Our target was a REP-associated tyrosine transposase from Oscillatoriaceae, or possibly one domain of it. Its site offered a largely hydrophobic stretch of β-sheet, flanked by loops and by helices bearing positive charges.

The target sequence: MPNYRRPHVSGGTYFITQVTYQRVPWLCSDIGKKALREAIAKVREKYPFSIEAFVLLPDHFHGLWTLPPDDPDFSVRLRLIKTYVTKHYGQQLGINRAVSWSRHKRG

We started from this 63-residue minibinder: GKVRLYEAKIPPDDPEEADRIIEELIGRRLRPSLSPEQVERFYRIVKEAVERGEEVIVFKDEQ

Here is the predicted structure of the unmutated complex.
Amino acid sequence: MPNYRRPHVSGGTYFITQVTYQRVPWLCSDIGKKALREAIAKVREKYPFSIEAFVLLPDHFHGLWTLPPDDPDFSVRLRLIKTYVTKHYGQQLGINRAVSWSRHKRG
Amino acid sequence: GKVRLYEAKIPPDDPEEADRIIEELIGRRLRPSLSPEQVERFYRIVKEAVERGEEVIVFKDEQ
């Protein structure tokens, strides 16, 4: 059973990792970098966070993100970023609109 | 607010320049309030990727 009350108050800074679908190495391409920067900027308009450090590799990225204490849901931010990239850049990246990232969790 | 990003591409074929960029990032650009464990984890991720010959791009908020 998923717990929508995750410990959102446990800390402000999170270490995250996301991997592309089947490790297809598009993240460091000019289009991949543009897509990710745009998605992050768009999502941050409504769901703010600070990028303390961000490492972009060809098939995955790592982030050290600080979220607001009163809105620490990093999973929503990641889902929105991933959805944005797939929706707006999936065709350019040669990936299916519904499948750009390696994992889709079901609640 | 408008947030500026620091960005650096770490060259996969120049390990001395790669080390210089990594040391600059870790030593001078990451916030001092980050824990040693957070900094060490970030450092290892970058170093190991460079050692594998992978393209690495790093960025962070400028503030």

The binder's second strand paired with the target strand running from Ile51 to Leu56, while its second helix covered the target's Phe15, Val55 and Leu64. All structures and effects here were computed, not measured, with each effect found by comparing how a structure prediction model rated the interfaces.

## Step 1: Val56Ile

We began with Val56Ile in the binder's second strand, where valine rested against the target's Leu57. With isoleucine swapped in, the binder ended up far weaker in the prediction. The new side chain only grazed the target's Val55, Leu56 and Leu57, so its extra carbon may have disturbed a close fit. We kept the starting design.

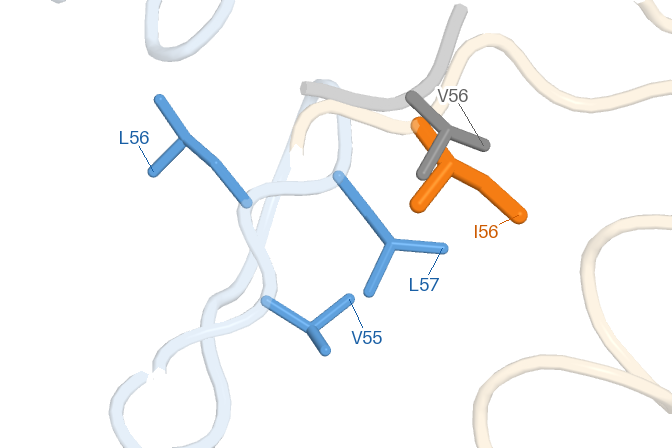
Val56Ile beside the target's Val55, Leu56 and Leu57, with the old side chain gray, the new one orange and target residues blue. Each close-up shows one of several predicted models, with close polar atoms joined by dashes; the text follows the consensus of the predictions, so the two can differ.

## Step 2: Leu34Met

Leu34Met altered a binder loop residue that touched the target's Glu52 and Leu64. Predicted binding deteriorated, and we dropped the change. Methionine kept Glu52 but traded Leu64 for Thr13, suggesting that branched leucine suited this hydrophobic spot better than a flexible chain.

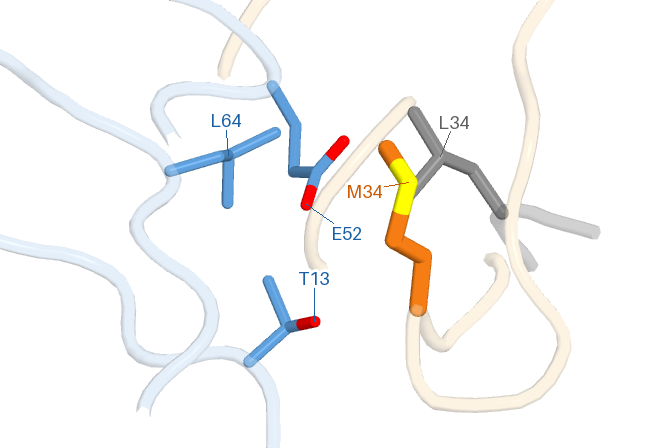
Leu34Met with the target's Thr13, Glu52 and Leu64.

## Step 3: Val46Ile

In the second helix, Val46Ile enlarged a side chain lying against the target's Val55. Once the binder acquired it, the modelled complex was more stable, and this became the running best. Isoleucine still met Val55, perhaps filling the space more fully. The binder's Glu54 also reached the target's Pro58, although binder Arg31 lost its salt bridge to target Glu52, and binder Ile45 left target Phe15.

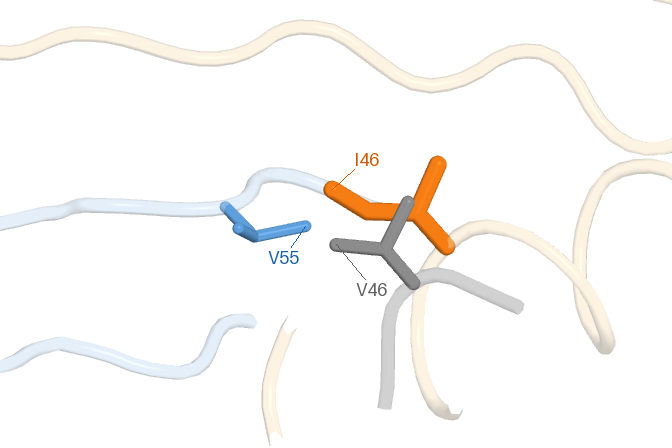
Val46Ile with the target's Val55.

## Step 4: Glu51Lys

Glu51Lys reversed a charge in the same helix, at a position with no lasting target contact. It seemed unfavorable to predicted binding and was set aside. Lysine found no partner either, so the contacts did not explain the loss.

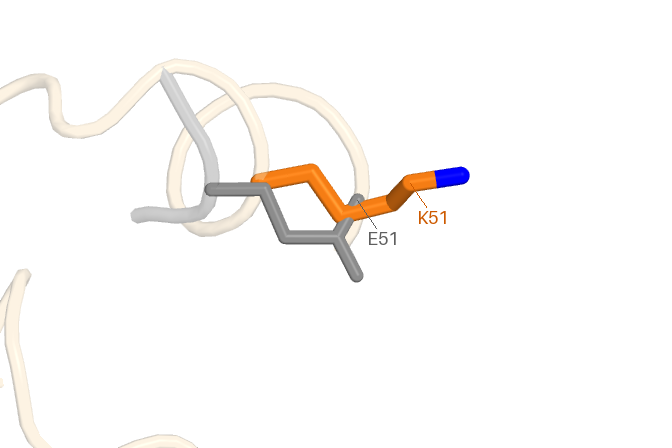
Glu51Lys, with no target residue close enough to draw.

## Step 5: Glu55Lys

Glu55Lys reversed a charge in the loop before the second strand, where glutamate touched the target's Cys28. The model suggested much lower affinity, so we kept glutamate. Lysine still reached Cys28, but amid several shifts the binder's Glu54 lost the target's Pro58. A positive charge may have been unwelcome on the side of the site that carried the target's Lys33.

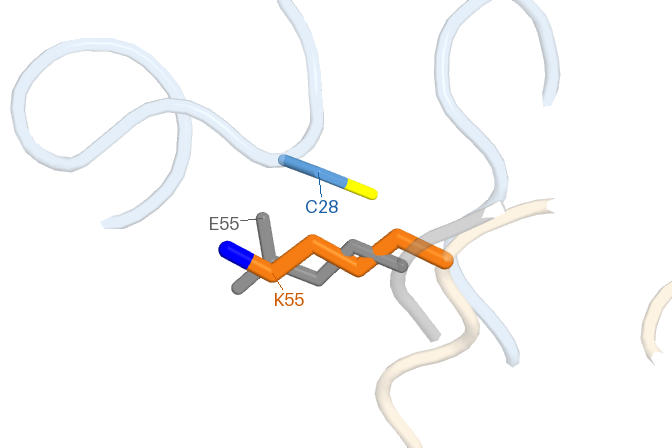
Glu55Lys with the target's Cys28.

## Step 6: Ile57Val

Ile57Val shortened a second-strand residue that touched the target's Cys28 and Lys33 and shared a backbone hydrogen bond with its Leu56. The swap gave a far weaker predicted binder, and isoleucine stayed. Yet valine kept all of this and added contact with Leu56, while the binder's Leu5 reached the target's Arg37 and Ile51. Nothing there accounted for the drop.

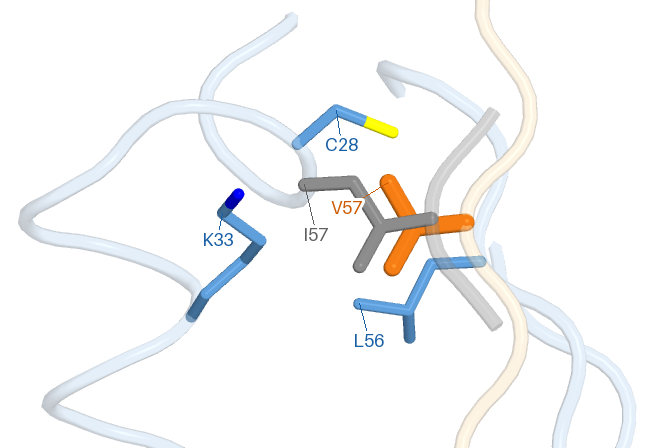
Ile57Val with the target's Cys28, Lys33 and Leu56.

## Step 7: Arg41Lys

Arg41Lys changed a second-helix residue that leaned on the target's Phe15. Computed binding held steady, and the running best was unchanged. Lysine leaned on the same ring, so either long, positive side chain apparently served.

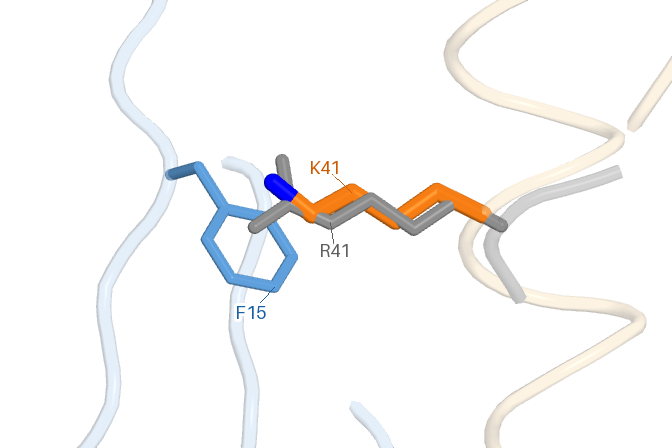
Arg41Lys with the target's Phe15.

## Step 8: Ile57Phe

Ile57Phe put a ring where isoleucine met the target's Cys28 and Lys33. With it, the complex was predicted to be less stable, and we passed it over. Phenylalanine kept those contacts and the backbone bond, and new contacts appeared elsewhere, but the binder's Val58 lost the target's Val55. The ring may have nudged the strand out of place.

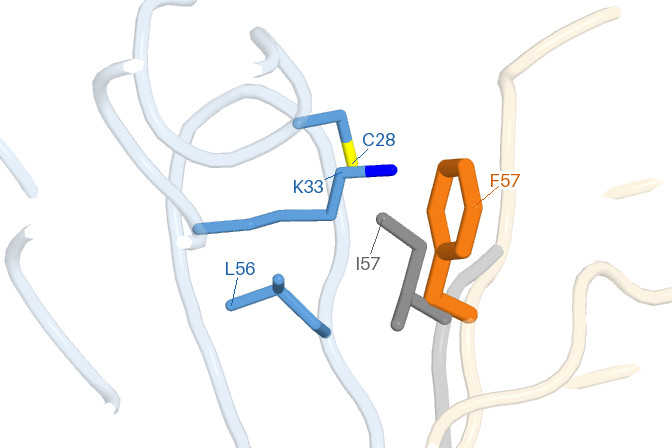
Ile57Phe with the target's Cys28, Lys33 and Leu56.

## Step 9: Ile57Leu

Ile57Leu moved the branch point of that same side chain beside the target's Cys28 and Lys33. This seemed strongly unfavorable to modelled binding and was not kept. Leucine retained the local contacts and added the target's Leu56. Despite gains along the helices, however, the binder's Glu54, Val58 and Phe59 lost the target's Pro58, Val55 and Lys33, respectively. Perhaps the strand sat less well without a residue branched near its backbone.

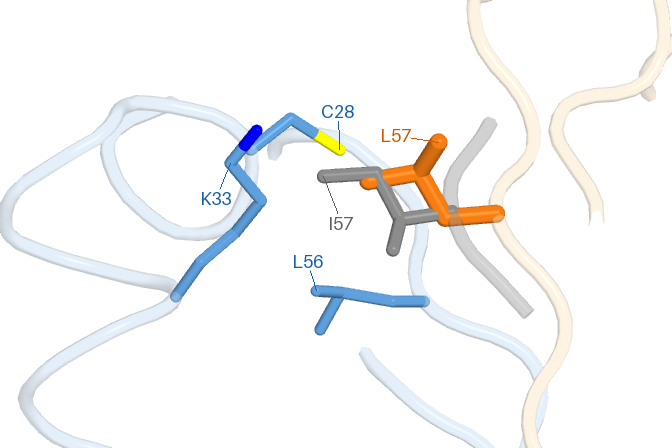
Ile57Leu with the target's Cys28, Lys33 and Leu56.

## Step 10: Ser33Arg and Lys60Met

Ser33Arg and Lys60Met came together. The binder's Ser33, in the first helix, had no steady partner, while its Lys60, in the second strand, hydrogen-bonded to the backbone of the target's Glu52. The model suggested higher affinity, and both joined the running best.

Arginine formed a salt bridge with Glu52 and a hydrogen bond to the backbone of the target's Ile51. Methionine lay against Glu52, and the binder's Leu5 met the target's Arg37. The new charge pair was a plausible reason, but this step could not divide the credit.

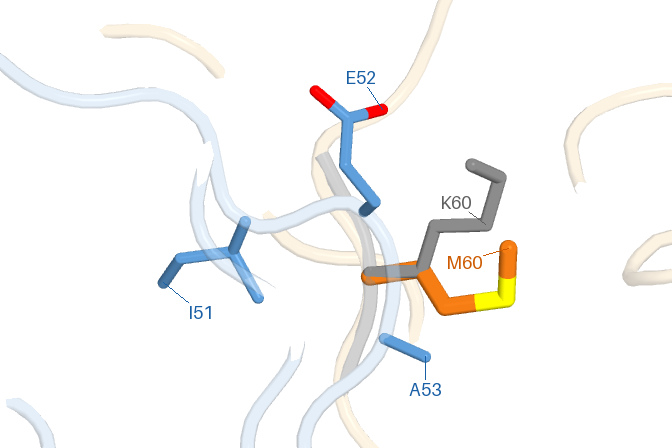
Lys60Met with the target's Ile51, Glu52 and Ala53.

## Step 11: Ile57Val

Ile57Val returned, now in a binder carrying Arg33 and Met60, with isoleucine still touching the target's Cys28 and Lys33. This swap produced a stronger predicted binder, and we carried it forward. As in step 6, valine held those contacts and the backbone bond and added contact with the target's Leu56. The local contacts could not explain the reversal, so the effect apparently depended on the rest of the binder.

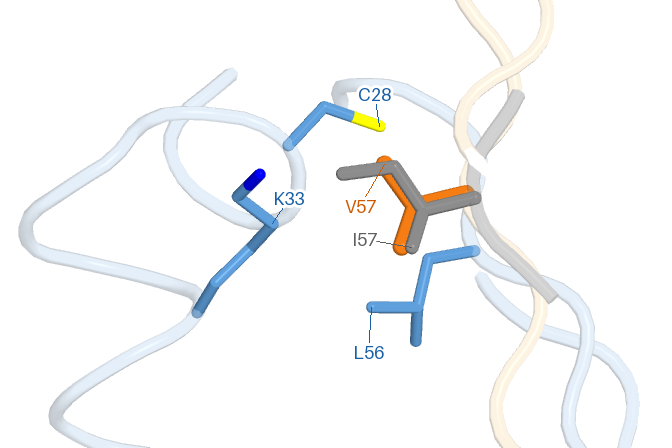
Ile57Val with the target's Cys28, Lys33 and Leu56.

## Step 12: Glu55Val

Glu55Val removed the charge from the loop residue beside the target's Cys28. Predicted binding stayed about level, and glutamate remained. Valine touched Cys28 too, and the binder's Lys9 was no longer close to the like-charged target Lys33. The negative charge thus looked dispensable, which suggested that the trouble in step 5 came from adding lysine.

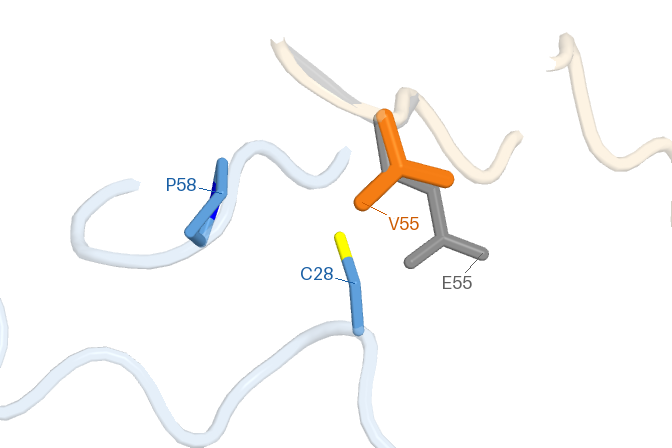
Glu55Val with the target's Cys28 and Pro58.

## Step 13: Tyr6Asn

Tyr6Asn replaced a first-strand residue that had no consistent contact with the target. Given this change, the computed complex was much less stable, and we discarded it. Asparagine just brushed the target's Arg37, and among other shifts the binder's Met60 lost the target's Glu52. Tyrosine may have supported the binder's own fold, since it suits a strand far better than asparagine does.

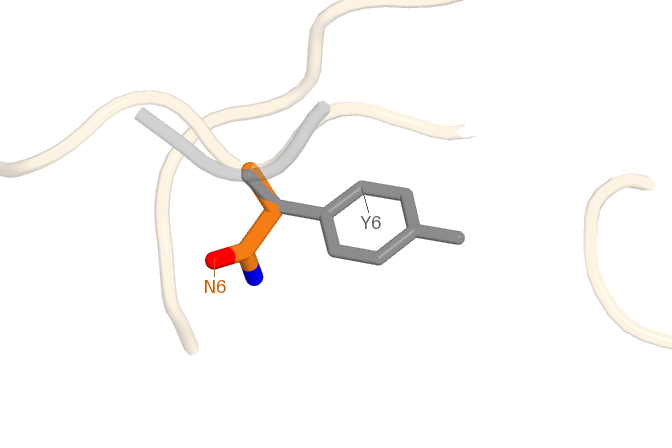
Tyr6Asn, with no target residue near enough to show.

## Step 14: Lys9Ile and Val57Pro

Lys9Ile and Val57Pro were made together. The binder's Lys9, in the first strand, sat near the target's Lys33, while its Val57 touched Cys28, Lys33 and Leu56 and bonded to the Leu56 backbone. The pair seemed very unfavorable to predicted binding and was dropped. The model could no longer place the binder reliably. Proline lacks a backbone NH and could have broken the strand pairing, though neither change was tested alone.

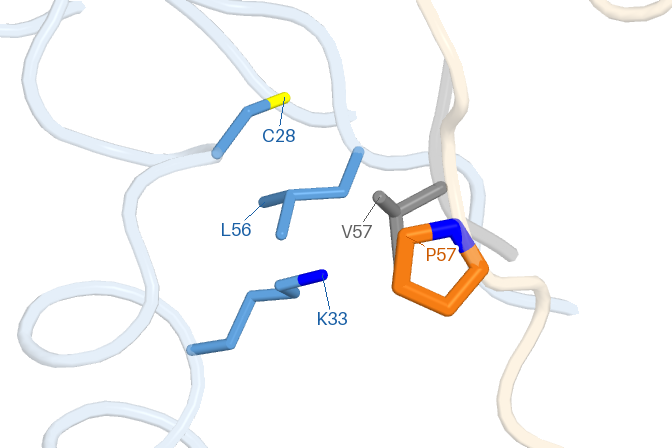
Val57Pro with the target's Cys28, Lys33 and Leu56.

## Step 15: Phe59Tyr

Phe59Tyr added a hydroxyl to a second-strand residue that met the target's Lys33, Arg37, Phe54 and Leu56 and bonded to the Phe54 backbone. The model left affinity about where it was, and phenylalanine stayed. Tyrosine kept everything except Lys33, which also lost its salt bridge to the binder's Glu7. The shared ring probably did most of the work.

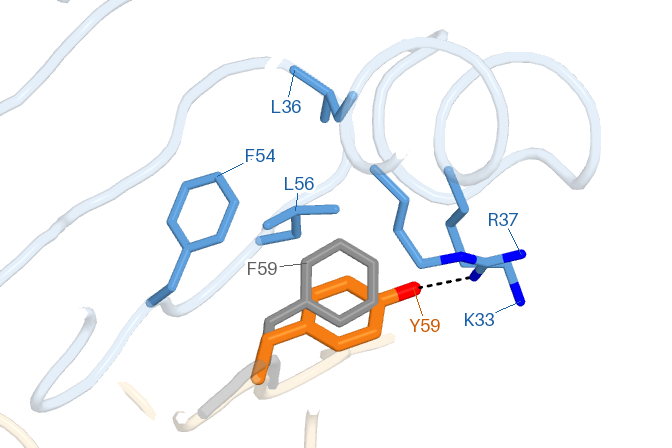
Phe59Tyr with the target's Lys33, Leu36, Arg37, Phe54 and Leu56.

## Step 16: Met60Gln

Met60Gln put a polar side chain where methionine lay against the target's Glu52. With glutamine swapped in, the binder was expected to bind much like the running best, which we kept. Glutamine hydrogen-bonded to the Glu52 backbone instead, apparently an even trade. Methionine itself therefore looked inessential.

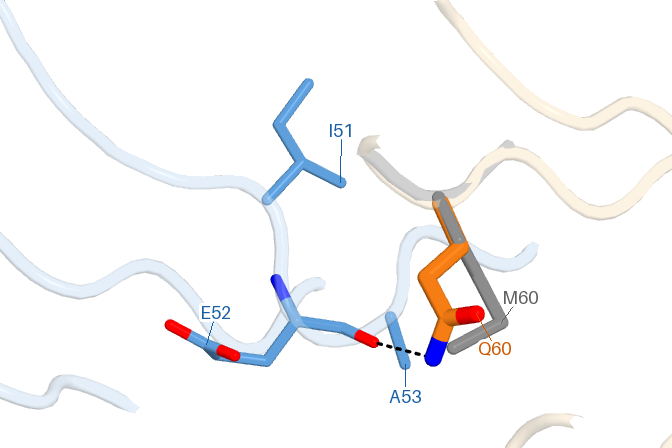
Met60Gln with the target's Ile51, Glu52 and Ala53.

## Step 17: Glu54Asp

Glu54Asp shortened a binder loop residue that touched the target's Pro58. Modelled binding barely moved, and we retained glutamate. Aspartate preserved the charge and the contact, so length seemed to matter little here.

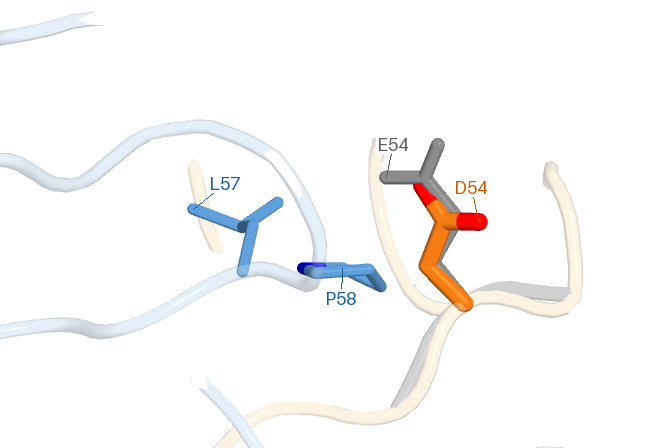
Glu54Asp with the target's Leu57 and Pro58.

## Step 18: Arg33Pro

Arg33Pro replaced the first-helix arginine that formed a salt bridge with the target's Glu52. With proline there, the complex was predicted to be far less stable, so arginine stayed. Proline made no lasting contact, and the binder's Val58 and Met60 lost the target's Val55 and Glu52. The missing salt bridge, a distorted helix, or both could have been responsible.

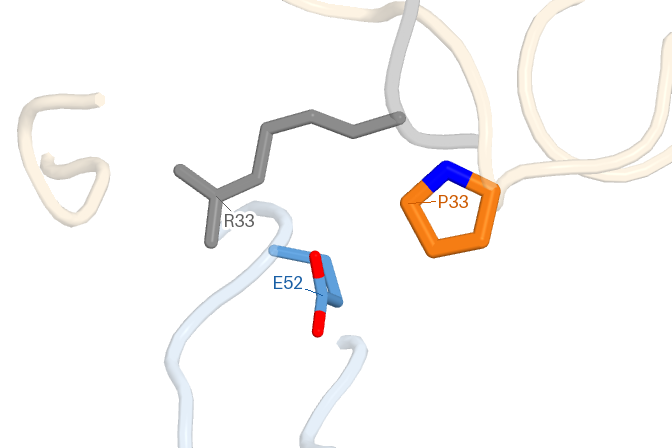
Arg33Pro with the target's Glu52, the old binder laid onto the new pose.

## What the target asked for

The overall best came from step 11 and carried Ser33Arg, Val46Ile, Ile57Val and Lys60Met. Its modelled interface was confident, and its predicted binding was far better than at the start.

Its sequence was: GKVRLYEAKIPPDDPEEADRIIEELIGRRLRPRLSPEQVERFYRIIKEAVERGEEVVVFMDEQ

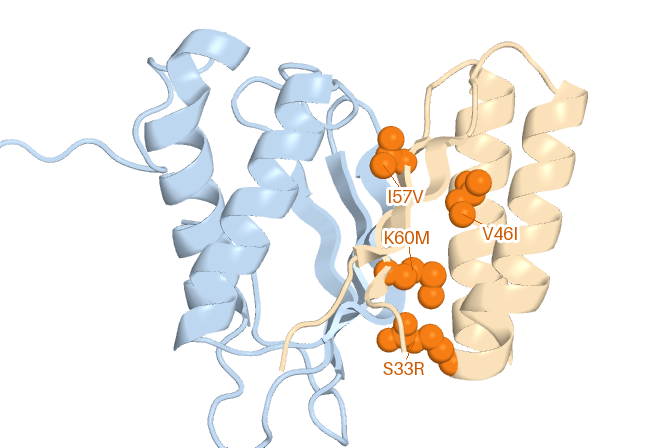
The whole final complex, target pale blue and binder pale orange, with side chains that differ from the start as orange spheres.

The predictions favored an intact strand pairing, with binder positions 57, 59 and 61 bonded to the backbones of the target's Leu56, Phe54 and Ile51. Along that binder strand, they favored valine at 56, either phenylalanine or tyrosine at 59, and methionine or glutamine at 60. Position 57 preferred a β-branched residue, isoleucine before the changes at 33 and 60 and valine afterward.

Over the target's hydrophobic face, they favored the binder's Leu34 against Leu64, Ile46 against Val55, and arginine or lysine at 41 against Phe15. The binder's Phe42 also covered much of this face, though it was never varied. Around the edges, the best model paired binder Arg33 with target Glu52, along with the untested pairings of binder Glu7 with Lys33 and Arg37 and binder Asp61 with Arg44.

The predictions argued against lysine at binder positions 51 and 55, isoleucine at 56, methionine at 34, and leucine or phenylalanine at 57. They also disfavored proline at 33, probably proline at 57, and asparagine in place of Tyr6, even though that tyrosine had no steady contact with the target.